# Mutational analysis of a minibinder against a Roseovarius DUF3887 domain-containing protein

The binder covers a largely helical surface of a DUF3887 domain-containing protein from Roseovarius, where hydrophobic side chains lie between charged ones, and extends to the target's N-terminus and a neighbouring strand. It is an 80-residue minibinder with three helices. All structures and outcomes described here are a model's predictions about the interface, not laboratory measurements.

Target sequence: MKLSHWCSAVVLAVGLGLSASGVTAQETPVFKNYDDMRAQLDELMMSRQIAAVMNRFGGSSDLSAEQVEQLEARMRDMFPIDFKHVDVMRVDEMGGGWSQELYAYWTGLNYVFVTVLLHQREDNLVALNIKFNTDFYKLIGSF

Starting binder: SEEELEIVNQLLKLAEEVKEFLKEAEKEEETEELKEKKEAAKRLLKILNKILVNFLFNGELEITEKQAEEIERYIEIINQ

This is the structural model for those sequences.
């Protein structure tokens, strides 16, 4: 069996980027409180449901549902079991109910880092600007 | 960008082909040549996964010059 030739000159415009009815409707990233936000984030992250995290936390998506599924398959191949641990590595409180938090989700030697911007309001909590990386240094520079 | 998404689709296709190669290779009698190809395929899949997972996480397609050279070399080994 021969692999396809790697051909960077073959450009099929992804005209199907949103052609599929598979674009998932994004939820509003508003939570009852901090504990509610953490419970939902931790559940989805520890079960490696990255697409669901992006959907719940208002992540932008130019990707079809099929593309997201294929990318999640790559993620599950890289991280073959659920994350069993989470640590809050840093909390930076900025005043006015604003804060930025950094989490580590891990099992064994496998790590994914997550940062989120939070705004605590009178009645609810808003999560903004969620970011993920396996490279800690790419996230800490944004913190 | 449309160009980045096309490259992502090509990388996803390549990853599926490498996985299929490894699956079929498990059915074959082990030769020194097949052993070399299987090792190249495993290393290629690891590189592809890293690039594609980073794209999933960050929406940015980053392929270093070293990764591009390794991808090309491993494909050559598998196809020889």
């Amino acid at each position: 069996m021969k692999l396809s030739h790697w051909c960077s000159a073959v450009v099929l415009a992804v005209g199907l980027g949103l052609s599929a009815s598979g674009v998932t409707a994004q939820e509003t990233p508003v939570f009852k409180n901090y504990d509610d936000m953490r419970a939902q984030l931790d559940e989805l992250m520890m079960s490696r449901q990255i697409a669901a995290v992006m959907n719940r936390f208002g992540g932008s998506s130019d990707l079809s549902a099929e593309q997201v599924e294929q990318l999640e398959a790559r993620m599950r191949d890289m991280f073959p079991i659920d994350f069993k641990h989470v640590d809050v590595m840093r909390v930076d409180e900025m005043g006015g109910g604003w804060s930025q938090e950094l989490y580590a989700y891990w099992t064994g030697l496998n790590y994914v880092f997550v940062t989120v911007l939070l705004h605590q309001r009178e009645d609810n909590l808003v999560a903004l600007n969620i970011k993920f990386n396996t490279d800690f240094y790419k996230l800490i520079g944004s913190f | 960008s449309e160009e980045e998404l096309e490259i992502v689709n090509q990388l996803l296709k390549l990853a599926e082909e490498v996985k299929e190669f490894l699956k079929e290779a498990e059915k074959e009698e082990e030769t020194e040549e097949l052993k070399e190809k299987k090792e190249a395929a495993k290393r290629l899949l690891k590189i592809l996964n890293k690039i594609l997972v980073n794209f999933l996480f960050n929406g940015e397609l980053e392929i270093t010059e070293k990764q591009a050279e390794e991808i090309e070399r491993y494909i050559e080994i598998i196809n020889q």

Initially, the binder's first and third helices meet the target's N-terminal segment, while its second lies against target Ile50, Leu71, Arg74 and Met75. Each variant is made from, and compared with, the best design so far. Mutations always refer to the binder.

1. With phenylalanine in place of Val8 and leucine in place of Glu24, predicted affinity falls sharply. Both lie in the first helix, and Leu24 still meets target Met1. Phe8 reaches target Leu63 and Leu71, but the pose shifts and binder Phe55 loses both, suggesting that the rings compete for one patch.

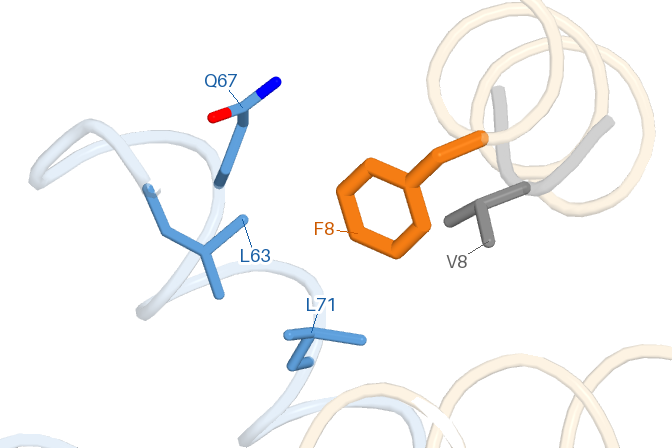
Phenylalanine in place of Val8 beside target Leu63, Gln67 and Leu71, with the old side chain gray, the new one orange and target residues blue. Dashes in these pictures mark polar contacts in a single prediction; the text goes by what most predictions agree on, which may be fewer bonds.

2. Swapped into the starting design, phenylalanine in place of Leu12 and methionine in place of Phe21 severely impair modelled binding. The original first-helix residues rest on target Gln70 and Met1, respectively. The variant cannot be placed reliably, leaving the cause unresolved.

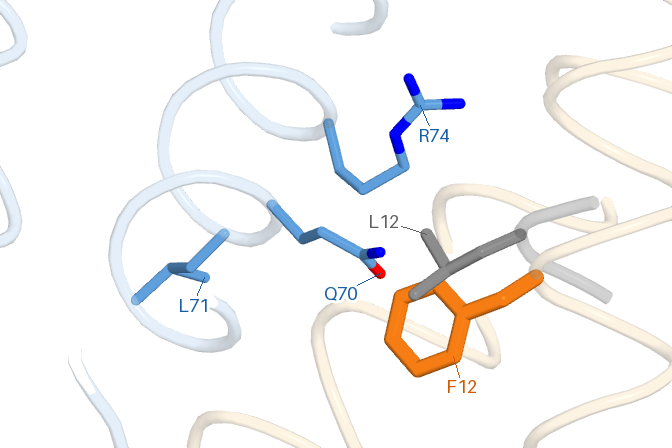
Phenylalanine in place of Leu12, near target Gln70, Leu71 and Arg74.

3. Tyrosine in place of Phe21, with lysine in place of Leu45, weakens predicted binding. Lys45, in the second helix, forms a salt bridge with target Asp77, but Tyr21 loses target Met1 and binder Lys50 leaves target Met78. The new charge pair may not repay the lost packing.

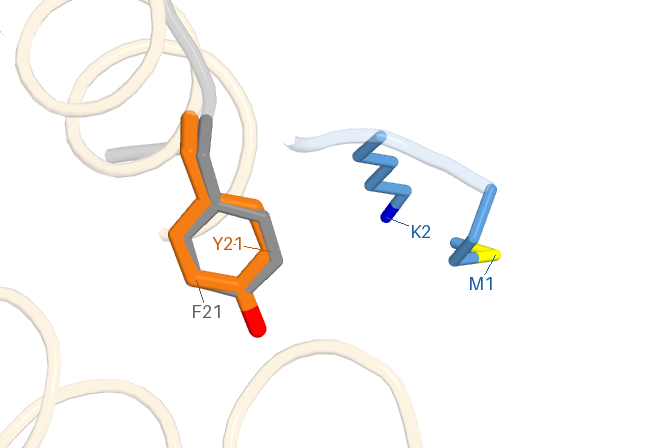
Tyrosine in place of Phe21, near target Met1 and Lys2.

4. If tyrosine is put in place of Glu6 and glutamine in place of Glu16, binding is expected to stay about level. Position 6 has no stable contact either way. Gln16 gives up a salt bridge to target Arg74, and binder Glu62 loses another to target Lys138, perhaps offset by binder Lys19 pairing with target Asp77.

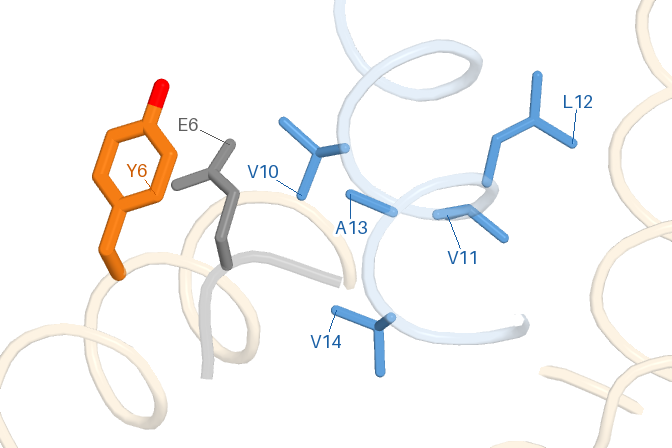
Tyrosine in place of Glu6, with target residues Val10 to Val14.

5. With phenylalanine in place of both Leu12 and Leu14, and isoleucine in place of Glu62, computed affinity moves steeply downward. The leucines had met target Gln70 and Leu3, and the loop glutamate had paired with target Lys138. No dependable pose emerges, as in the earlier variant containing Phe12.

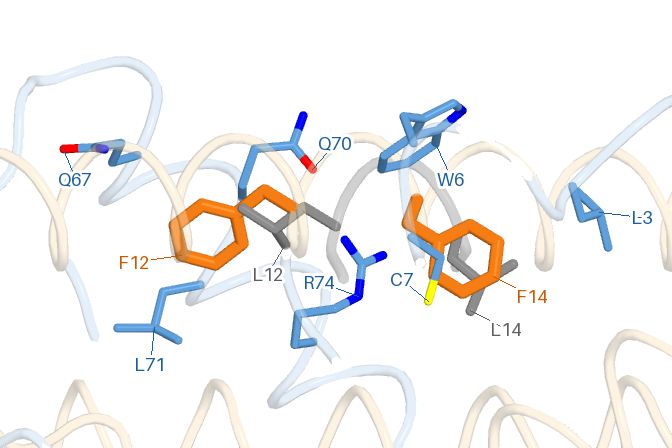
Phenylalanine in place of Leu12 and Leu14, with target Leu3, Trp6, Gln70 and Leu71.

6. With arginine in place of Glu6 and glutamate in place of Leu12, predicted affinity drops greatly. Again the pose is uncertain. Since position 6 has no persistent target contact, the likelier cause is a charge replacing the leucine that lay against target Gln70.

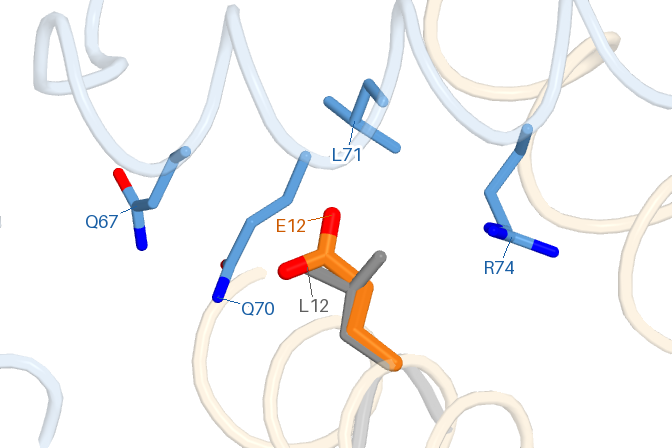
Glutamate in place of Leu12, laid onto the earlier design's pose near target Gln70, Leu71 and Arg74.

7. Swapped into the second helix, tyrosine in place of Leu56 and leucine in place of Phe57 boost modelled binding. Tyr56 retains target Ile50, Leu71 and Glu72, adds Met54 and Leu63, and hydrogen-bonds to Glu72 and the Ala51 backbone. Leu57 keeps target Ile50 and Phe132 but releases Met75 and Val112. A ring with a polar tip plausibly suits this mixed site, and both mutations are carried forward.

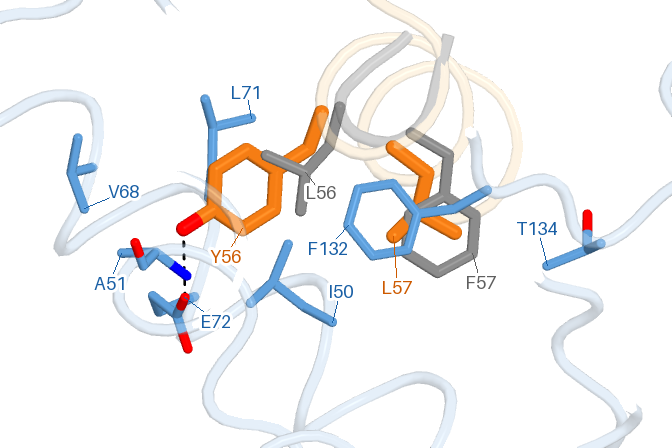
Tyrosine in place of Leu56 and leucine in place of Phe57, with target Ile50, Ala51, Leu71, Glu72 and Phe132.

8. Alanine in place of Leu11, lysine in place of Glu16 and methionine in place of Leu52 together weaken predicted binding. Ala11 still touches target Trp6, but Lys16 cannot pair with target Arg74, and Met52 loses target Leu71. The pose shifts, and hydrogen bonds to target Gln67 and Asp77 disappear, so the loss may be distributed.

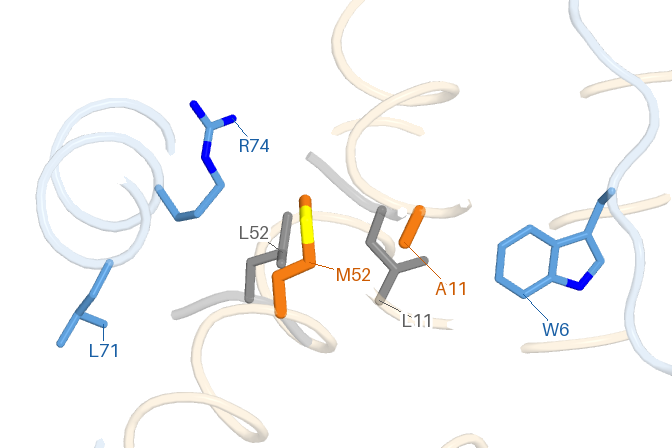
Methionine in place of Leu52 and alanine in place of Leu11, with target Trp6, Leu71 and Arg74.

9. If serine is put in place of Asn9 and tyrosine in place of Leu12, binding is expected to decline markedly. The shorter Ser9 loses the hydrogen bond to target Gln67. Tyr12 trades target Leu71 for Arg74, and binder Leu52 also leaves Leu71, suggesting a disrupted hydrophobic cluster.

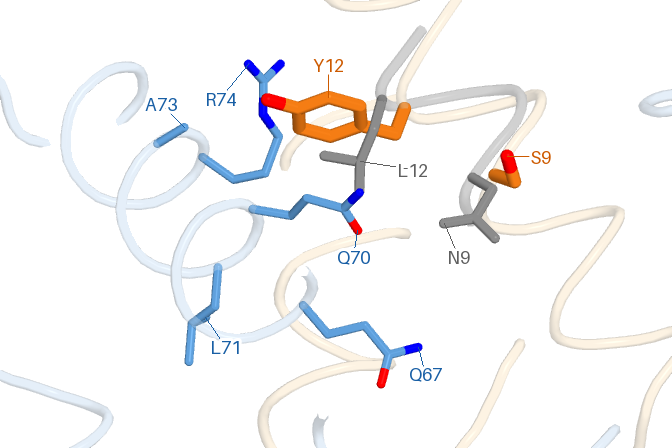
Tyrosine in place of Leu12 and serine in place of Asn9, near target Gln67, Gln70, Leu71 and Arg74.

10. With glycine in place of Gln10 and glutamate in place of Lys50, computed affinity hardly moves. Position 10 only grazes the target around Trp6 in either form, while Glu50 settles more closely on target Met78. Both positions appear peripheral, and neither mutation is kept.

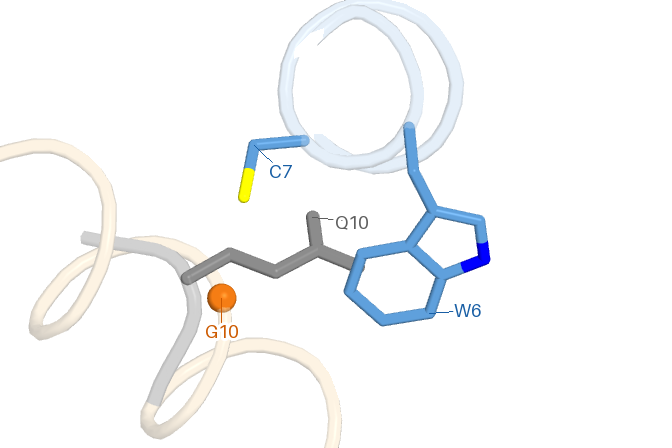
Glycine in place of Gln10, beside target Trp6 and Cys7.

11. With valine in place of Glu4 and tryptophan in place of Ala15, predicted affinity holds roughly steady. Val4 lies more closely against target Leu18 to Ala20, and Trp15 against target Arg74. However, binder Leu12 leaves target Leu71 and binder Asn49 loses its hydrogen bond to Arg74, possibly cancelling those gains. The variant is set aside.

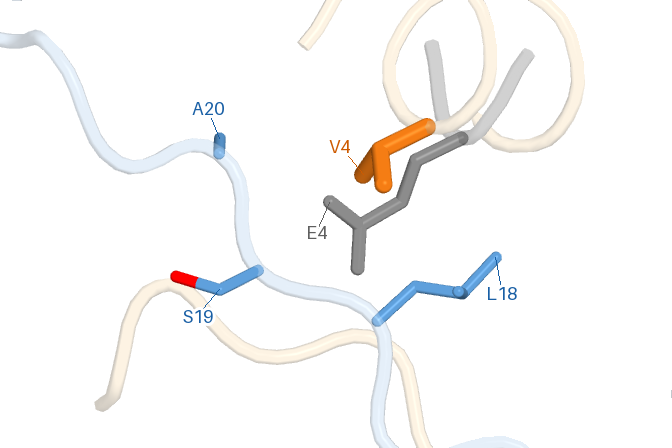
Valine in place of Glu4, beside target Leu18, Ser19 and Ala20.

12. Swapped into the best design so far, phenylalanine in place of Leu11, histidine in place of Lys50 and leucine in place of Tyr56 greatly impair modelled binding. His50 rests on target Met78, but Phe11 loses target Trp6. Leu56 retains only target Ile50 and Leu71, and the missing ring and hydrogen bonds probably contribute.

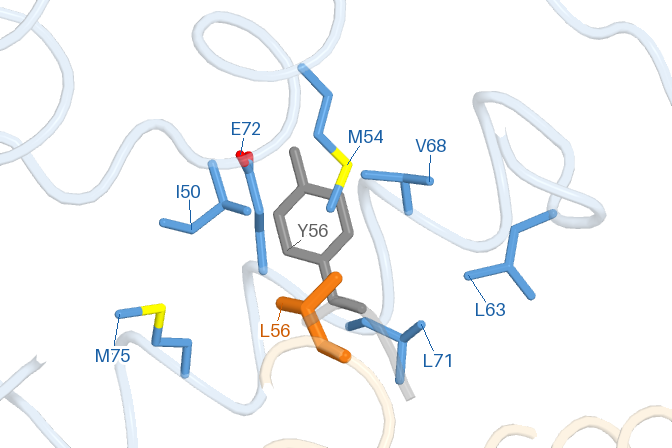
Leucine in place of Tyr56, among target Ile50, Met54, Leu63, Leu71 and Glu72.

13. Tyrosine in place of Asn58, lysine in place of Ala68 and alanine in place of Asn79 together improve predicted binding. Asn58 only skirted the target, whereas Tyr58 lies against target Lys131, Asn133, Lys138 and Leu139, where long lysine chains can cushion a ring. In the third helix, Lys68 reaches target Val14, while Ala79 gives up a hydrogen bond to the target Leu3 backbone. All three are carried forward, with their separate contributions unknown.

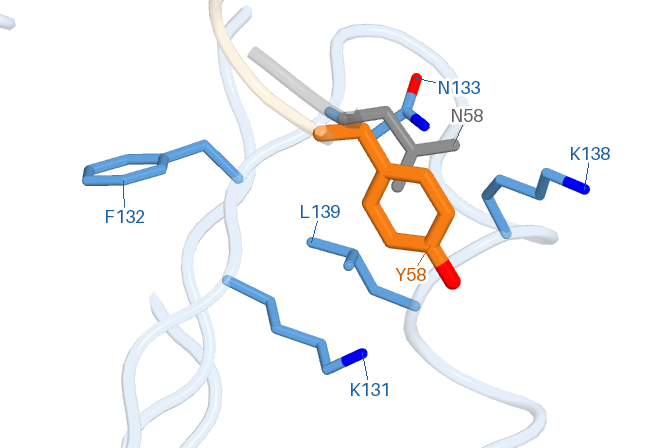
Tyrosine in place of Asn58, with target Lys131, Asn133, Lys138 and Leu139.

14. If histidine is put in place of Glu4 and valine in place of Phe55, binding is expected to fall substantially. His4 exchanges a hydrogen bond to the target Ala20 backbone for contact with Leu18. Val55 loses target Leu63 and scarcely reaches Leu71, so it seems too small for that patch.

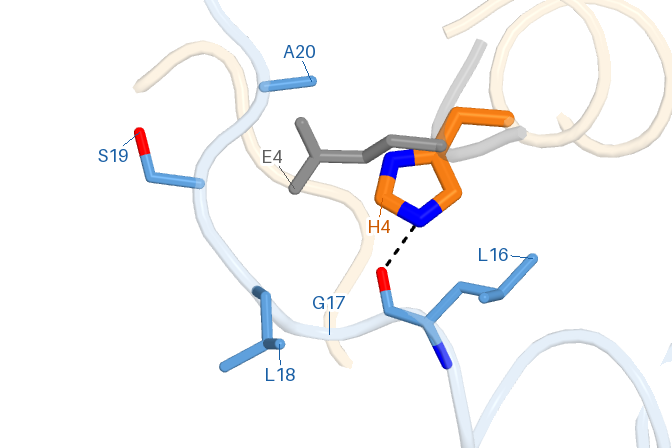
Histidine in place of Glu4, with target residues Leu16 to Ala20.

15. With methionine in place of Leu57, asparagine in place of Tyr58 and isoleucine in place of Lys68, computed affinity moves downward. Met57 trades target Asn133 for Val112, and Ile68 loses target Val14. Asn58 offers a hydrogen bond to the target Phe132 backbone, apparently a poor exchange for the ring's broad contact.

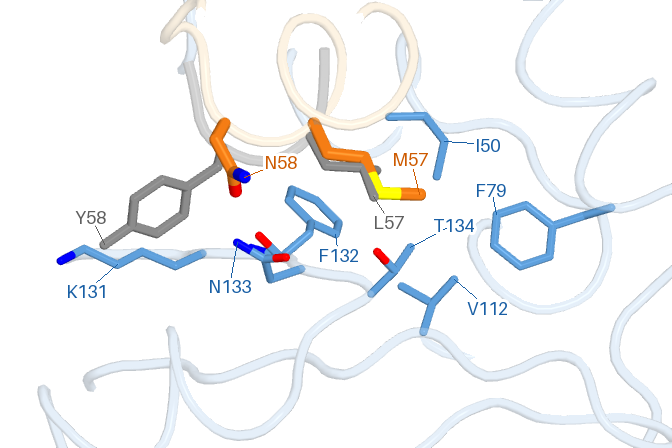
Methionine in place of Leu57 and asparagine in place of Tyr58, near target Ile50, Val112 and Lys131 to Thr134.

16. With lysine in place of Glu16 and isoleucine in place of Leu45, predicted affinity rises, and both are kept. Glu16 was by now only brushing target Arg74, and Lys16 makes no lasting contact. Ile45, like the leucine, lightly touches target Arg74 and Asp77. Binder Asn49 gains target Met78, and binder Ile78 moves from target Trp6 to Leu3, but the contacts do not clearly explain the improvement.

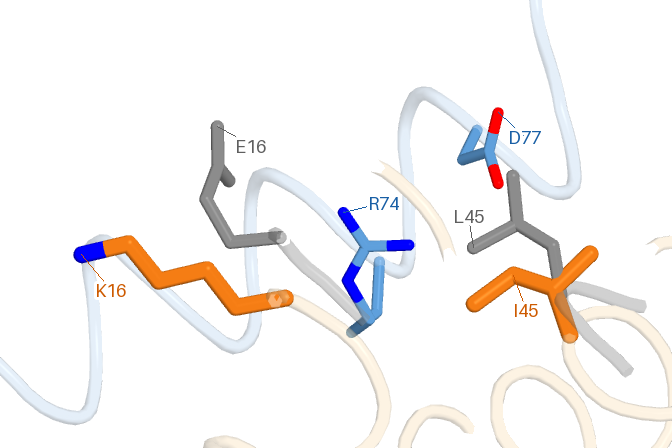
Isoleucine in place of Leu45 and lysine in place of Glu16, near target Arg74 and Asp77.

17. Swapped into the first helix, tryptophan in place of Ala15 and phenylalanine in place of Val18 badly impair modelled binding. Ala15 lay just within reach of target Arg74, Val18 had no consistent contact, and the variant yields no trustworthy pose. Trp15 was tolerated in an earlier background, so Phe18 or the combined bulk may be responsible.

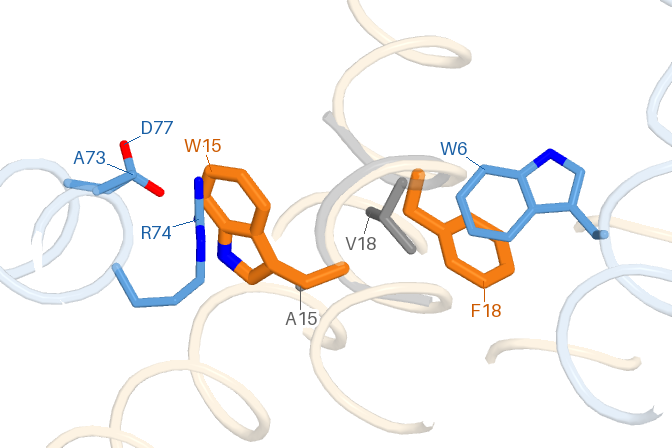
Tryptophan in place of Ala15 and phenylalanine in place of Val18, laid onto the earlier design's pose near target Trp6, Arg74 and Asp77.

18. Glutamate in place of Lys19, with leucine in place of Tyr56, greatly weakens predicted binding. Glu19 pairs with target Arg74 but puts a like charge beside Asp77, the lysine's former partner. Leu56 again forfeits both hydrogen bonds, along with target Met54 and Leu63. Either mutation could account for the decline.

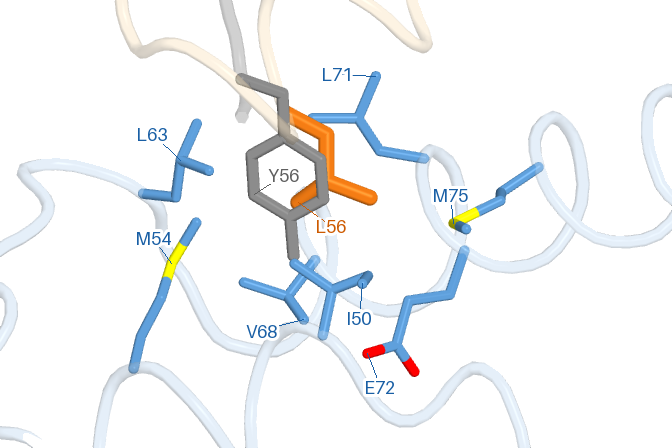
Leucine in place of Tyr56, with target Ile50, Met54, Leu63, Leu71 and Glu72.

The best design overall is variant 16, which carries Lys16, Ile45, Tyr56, Leu57, Tyr58, Lys68 and Ala79. It has a confidently modelled interface and is predicted to bind far better than the starting design.

Final binder: SEEELEIVNQLLKLAKEVKEFLKEAEKEEETEELKEKKEAAKRLIKILNKILVNFYLYGELEITEKQKEEIERYIEIIAQ

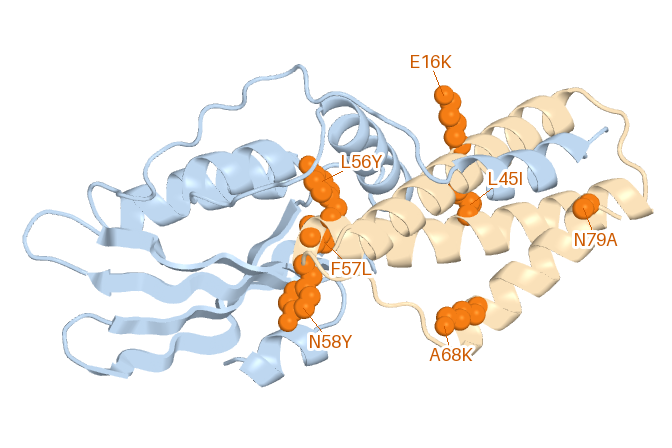
The final complex, with the target pale blue, the binder pale orange and side chains that differ from the start shown as orange spheres.

The predictions favor an interface carried by the binder's second helix, although no mutation was tested alone. Position 55 appears to need a large hydrophobic side chain for target Leu63 and Leu71. Position 56 suits tyrosine, which combines packing with hydrogen bonds to target Ala51 and Glu72, and position 58 suits an aromatic ring near target Lys131 and Leu139. Binder Leu52, Val53 and Leu57 supply the surrounding aliphatic contacts. At the edges, the preferred design retains polar partners: Asn9 for target Gln67, Asn49 for Arg74 and Asp77, Lys19 for Asp77, and Glu62 for Lys138.

The predictions also favor leucine at binder position 12, since every variant with an aromatic or acidic replacement fares much worse. Shrinking positions 55, 56 or 58 is best avoided, as is crowding the first helix with rings at positions 8, 11, 14 or 18.